Reshaping a nanobody against a DUF4920 domain protein

A tyrosine on one of the target's strands lay where several side chains of the nanobody's CDR3 loop converged, beside a helix bearing alanines and a methionine. The target was a DUF4920 domain-containing protein from a Bacteroidota bacterium. All structures and binding effects described here were inferred by computation, and none was observed in an experiment.

Target sequence: MKKILILFAALAAFTACEKKLPSTGTFGDQSVTADAATPIAEFMATATEAEKTGKVTGTITKVCQSKGCWFNLDLGSDKYVRIITKDHSFSIPKDASGKTAIAQGVLRTKTTDVERLKHLAEDEGKSKEDIAKITEPKVEYEFEATGVIIK

Starting nanobody: QVQLVESGGGLVQAGGSLRLSCAASGLTFSIVIMGWFRQAPGKEREFVAAIVWDGTAYYADSVKGRFTISRDNSKNTQYLQMNSLKPEDTAVYYCAAISLDLRVPPTLYRYWGQGTQVTVSS

Residues are numbered sequentially along each chain, without an antibody numbering scheme. The target's tyrosine was Tyr141, and the binder's Ile98, Leu100 and Leu108 all rested against it. The target helix, from Ala41 to Thr46, met the binder's Ile33, Phe47, Tyr58, Ile98 and Tyr109. Each step below altered the incumbent, the best design up to that point, and was judged against it.

Step 1. According to the prediction, Val32→Arg/Ser99→Phe/Pro106→Asn made the binder worse at holding the target. Val32 in CDR1 had leaned on target Lys79, while in CDR3 Ser99 had grazed target Tyr141 and Pro106 had brushed target Ala50 and Thr109. The variant could not be placed reliably, so its contacts were unknown. An arginine beside a lysine may have been repelled, or the phenylalanine may have lacked room, but no single change could be blamed.

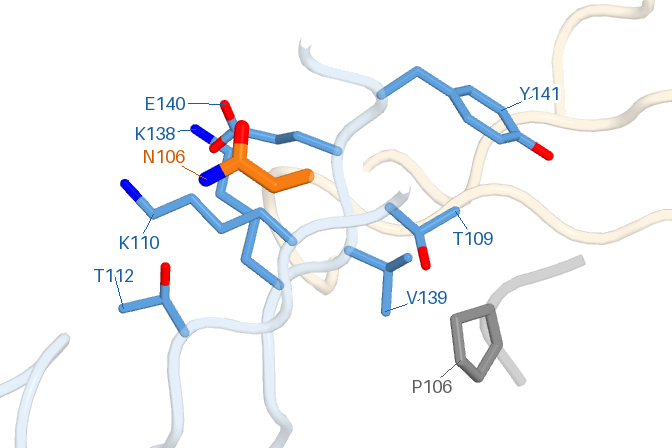
Pro106→Asn is shown near target Thr109 and Lys138 to Tyr141, with the variant laid onto the earlier pose, the old side chain gray, the new one orange and target residues blue. In every panel, a dashed line is a polar contact in that particular model; some don't hold up in repeat predictions, and the text doesn't count them.

Step 2. Val52→Trp/Tyr58→Trp/Leu100→Asn was logged, and predicted affinity for the target worsened. In CDR2, Val52 had just reached target Ala41 and Leu75, and Tyr58 had lain against target Ala41 and Glu42. Leu100 in CDR3 had contacted target Lys79 and Tyr141. No dependable pose emerged. The tryptophans may have crowded the helix, and the polar asparagine may have been a poor replacement for leucine's nonpolar surface.

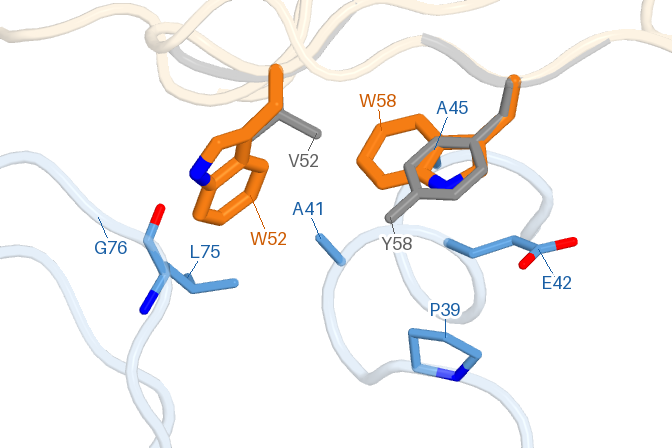
Tyr58→Trp and Val52→Trp are laid onto the earlier pose beside target Ala41, Glu42, Ala45 and Leu75.

Step 3. The model suggested that Phe29→Glu/Trp53→Phe/Val104→Ala left affinity about where it was. In CDR1, a faint contact with target Lys79 became a backbone hydrogen bond from Glu29. In CDR2, Phe53 lost the hydrogen bond that tryptophan had made to target Ser77, but lay against target Leu75, Gly76, Ser77 and Lys79. In CDR3, Ala104 gave up a slight touch on target Val139, which the binder's Arg110 now contacted. Gains and losses plausibly cancelled, and the changes were not kept.

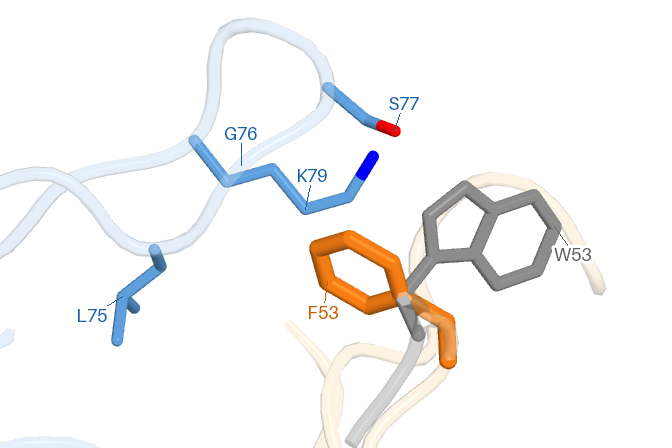
Trp53→Phe is shown with target Leu75, Gly76, Ser77 and Lys79.

Step 4. According to the prediction, Thr107→Ile weakened the binder's hold on the target. This CDR3 threonine had only skimmed target Ala50, Thr109 and Tyr141, and the variant's position was uncertain. Such light contacts did not explain the loss, though the hydroxyl or the smaller size of threonine may have mattered to the loop's shape.

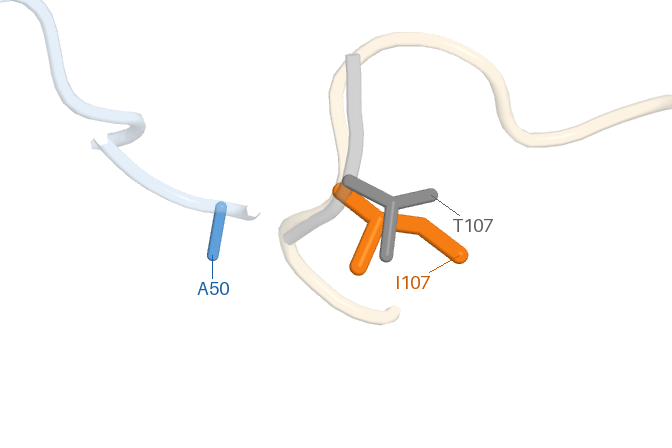
Thr107→Ile is shown beside target Ala50.

Step 5. Tyr58→Phe was logged, and predicted affinity was roughly maintained. The CDR2 ring still lay against target Ala41 and Glu42, and the binder's Leu102 settled onto target Val139. Phenylalanine is tyrosine without its hydroxyl, so that group appeared to contribute little in this pose. The incumbent kept its tyrosine.

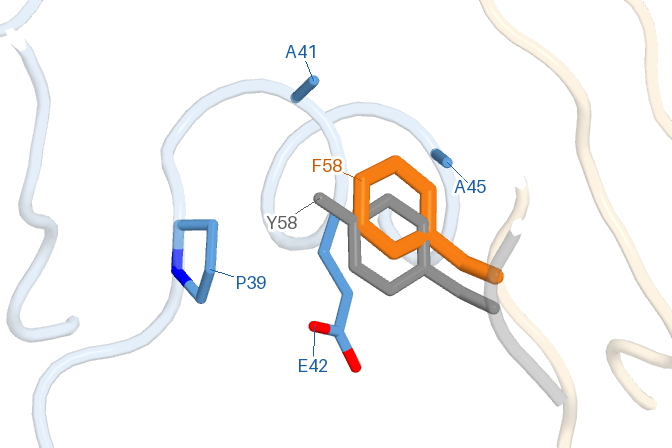
Tyr58→Phe is shown with target Pro39, Ala41, Glu42 and Ala45.

Step 6. The model suggested that Ser99→Thr/Thr107→Ile/Leu108→Val, all in CDR3, left affinity lower than before. Leu108 had nestled among target Ala47, Leu107 and Tyr141, with a backbone hydrogen bond to the last, whereas the other two positions had made only glancing contact. The new arrangement was unresolved. The shorter valine might have underfilled that nonpolar patch, but Thr107→Ile had already lost ground alone and could have accounted for the result.

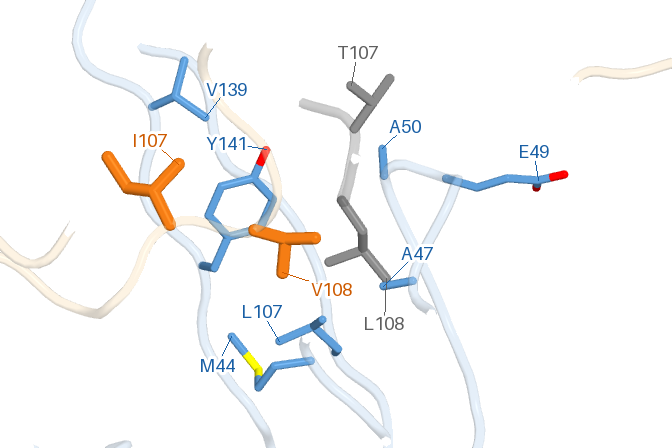
Leu108→Val and Thr107→Ile are shown among target Met44, Ala47, Ala50, Leu107 and Tyr141.

Step 7. By the prediction, Phe29→Ala/Arg103→Phe/Thr107→Ser made the binder worse at holding the target. Arg103 in CDR3 had rested on target Glu136, while the binder's Phe29 and Thr107 had been marginal to the interface. Removing a positive charge beside a glutamate was one plausible cost, although without a trustworthy pose or separate tests the cause stayed open.

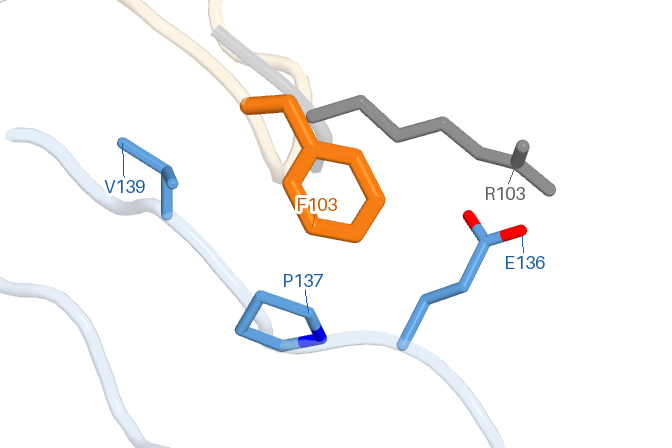
Arg103→Phe is laid onto the earlier pose near target Glu136, Pro137 and Val139.

Step 8. Val32→Pro/Ile98→Gly/Leu102→Phe was logged, and computed affinity worsened sharply. Ile98 in CDR3 had pressed against target Met44 and Tyr141, Val32 had met target Lys79, and Leu102 had grazed target Val139. The model could not settle on a placement. Glycine removed a nonpolar side chain from a central spot, and proline restricted the CDR1 backbone, so either could have disturbed the fit.

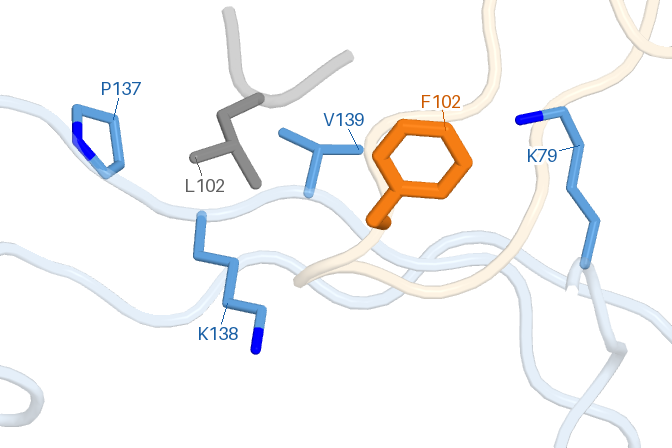
Leu102→Phe is laid onto the earlier pose near target Lys79, Pro137, Lys138 and Val139.

Step 9. The model suggested that Trp53→Gln/Tyr58→Lys/Thr107→Trp left affinity far lower than before. The CDR2 rings that had covered target Ser77, Ala41 and Glu42 gave way to flexible polar chains, while a large ring entered CDR3 near target Ala50. The new contacts could not be assigned. Lost aromatic packing and crowding at binder position 107 were both reasonable suspects.

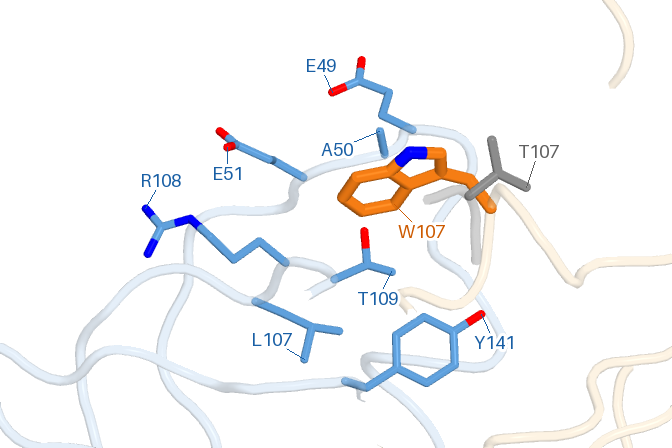
Thr107→Trp is laid onto the earlier pose near target Ala50, Leu107, Thr109 and Tyr141.

Step 10. According to the prediction, Tyr58→His/Ile98→Ala/Leu102→Phe made the binder much worse at holding the target. Histidine put a more polar ring where tyrosine had met target Ala41 and Glu42, and alanine shortened the side chain that had reached target Met44 and Tyr141. No reliable structure resulted. As in step 8, a large loss accompanied trimming binder Ile98, but Leu102→Phe was present both times, so their effects could not be separated.

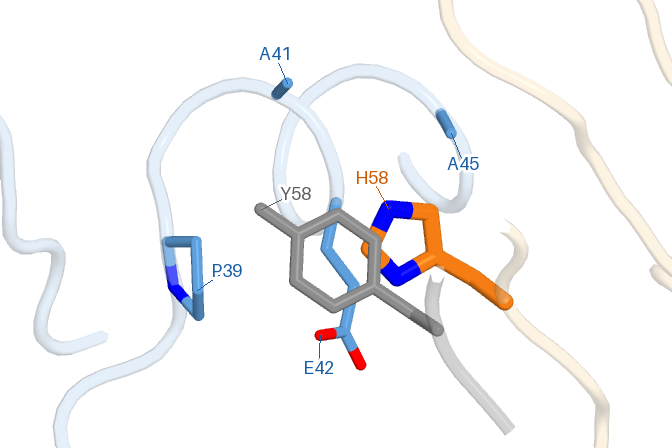
Tyr58→His is shown with target Pro39, Ala41, Glu42 and Ala45.

Step 11. Tyr58→His was logged alone, and predicted affinity worsened. The tyrosine's contacts with target Ala41 and Glu42 had no clear successor, as the pose was uncertain. Since phenylalanine had been tolerated, this face of the helix seemed to prefer a less polar ring than histidine. The loss was smaller than in step 10, suggesting that the CDR3 changes there had added to the damage.

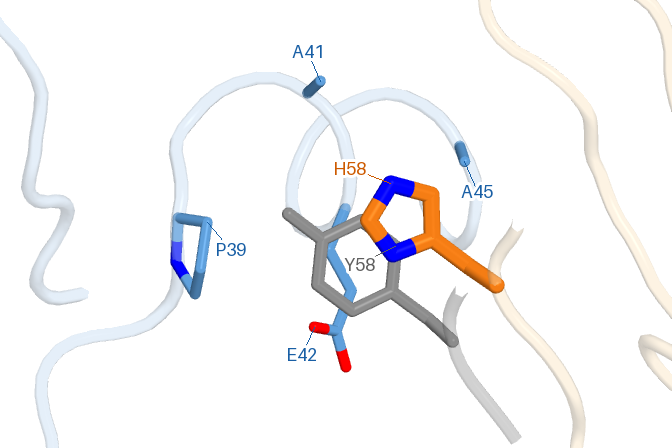
Tyr58→His is shown as a single change beside target Pro39, Ala41, Glu42 and Ala45.

Step 12. The model suggested that Pro106→Asp left affinity far lower than before. This CDR3 proline had only brushed target Ala50 and Thr109, and the variant could not be positioned with confidence, so the contacts did not explain so large a drop. One possibility was that the negative charge was costly to bring against the target here.

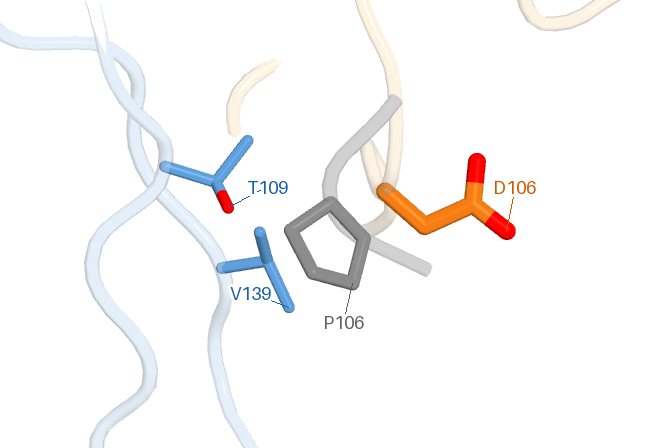
Pro106→Asp is shown with target Thr109 and Val139.

Step 13. According to the prediction, Pro106→Tyr made the binder scarcely better or worse at holding the target. The tyrosine kept a light touch on target Ala50 and lost the one on target Thr109. Proline's rigidity therefore seemed dispensable, which pointed to aspartate itself as the trouble in step 12. The starting design remained the incumbent.

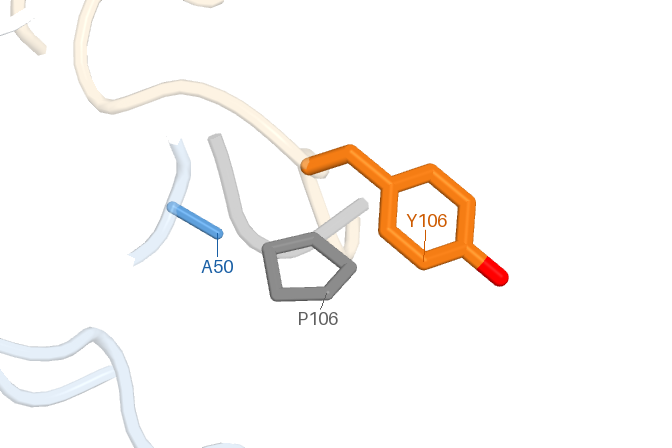
Pro106→Tyr is shown beside target Ala50, with the old binder laid onto the new pose.

Step 14. Pro106→Gly/Leu108→Phe/Tyr109→Arg was logged, and predicted affinity improved greatly. With these CDR3 changes the binder shifted on the target. Gly106 formed a hydrogen bond, backbone to backbone, with target Arg82, perhaps because glycine can bend in ways other residues cannot. Phe108 lay against target Met44, Leu107 and Tyr141, trading leucine's contact with Ala47 for the methionine, and its backbone bonded to that of Tyr141. A broad ring plausibly suited this nonpolar patch. Arg109 lost tyrosine's packing and hydrogen bond to target Ala45 and lay against target Lys138, a potentially repulsive pairing. Elsewhere, binder Ile31 replaced Val32 on target Lys79, binder Phe37 gained target Thr46, binder Ile33 left target Ala45, and binder Trp53 moved its packing from target Ser77 to Leu75. No change could be credited alone, and all three were carried into the new incumbent.

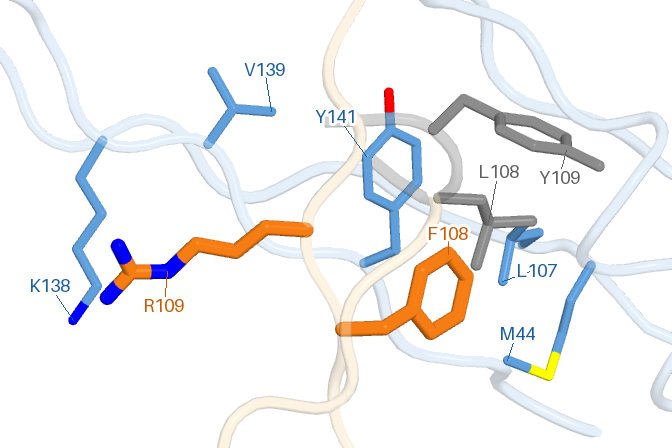
Leu108→Phe and Tyr109→Arg are shown with target Met44, Leu107, Lys138 and Tyr141, with the old binder laid onto the new pose.

Step 15. The model suggested that Tyr58→Phe left affinity higher than before. The CDR2 ring lay against target Ala41 and Glu42 both before and after, so the contacts did not explain the gain. The same change had been neutral in step 5, and the shifted pose may have left the hydroxyl in less favorable surroundings. The change was kept, and it showed that a substitution's value can depend on the rest of the design.

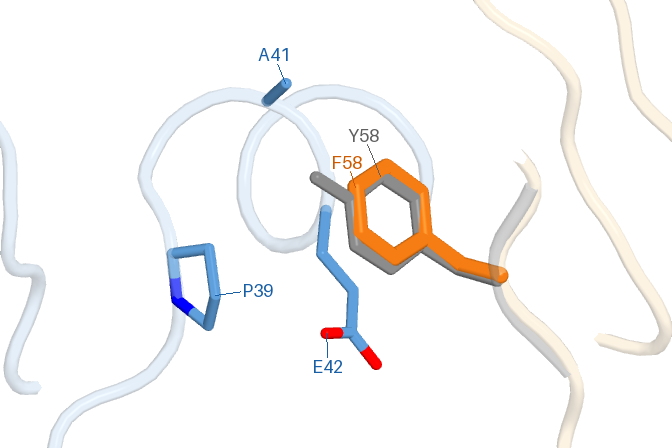
Tyr58→Phe is shown beside target Pro39, Ala41 and Glu42.

The best design overall carried Tyr58→Phe/Pro106→Gly/Leu108→Phe/Tyr109→Arg. It was predicted to bind far better than the start, although confidence in its modelled interface was only moderate.

Final nanobody: QVQLVESGGGLVQAGGSLRLSCAASGLTFSIVIMGWFRQAPGKEREFVAAIVWDGTAFYADSVKGRFTISRDNSKNTQYLQMNSLKPEDTAVYYCAAISLDLRVPGTFRRYWGQGTQVTVSS

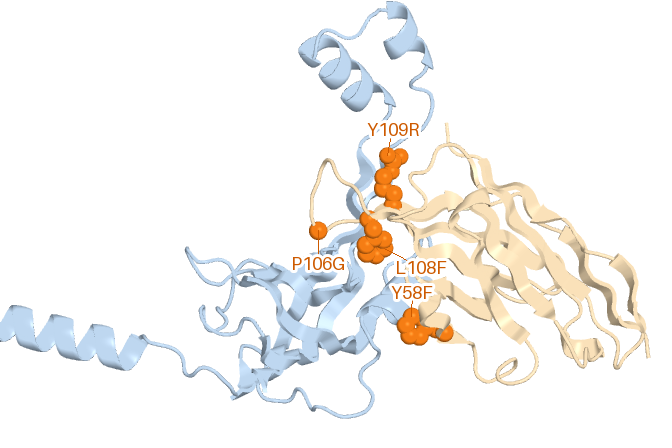
The whole final complex is shown with the target pale blue, the binder pale orange and the side chains that differ from the start as orange spheres.

The predictions favored a binder that covered the target's nonpolar patch and bonded to the backbone of its strands. In the best design, Phe108 lay on target Met44, Val81, Leu107 and Tyr141, and Ile98 also met Met44. The backbones of binder Gly106 and Phe108 paired with target Arg82 and Tyr141. The target helix was best served by a nonpolar ring at binder position 58, with framework Phe37 and Phe47 alongside. Binder Ile31, Trp53 and Leu100 offered nonpolar surface to target Lys79. Polar contacts completed the interface: binder Asp101 formed a salt bridge with target Lys138, though it also lay near the like charge of target Glu140, and binder Arg110 and Trp112 hydrogen-bonded to target Ala47 and Glu49 respectively.

In the starting design, the predictions disfavored histidine at binder position 58, isoleucine at 107 and especially aspartate at 106. Shrinking binder Ile98 or Leu108 also looked risky, though it was tried only in combination. What they favored most was glycine at 106, phenylalanine at 108 and arginine at 109, taken as a set, together with phenylalanine at 58.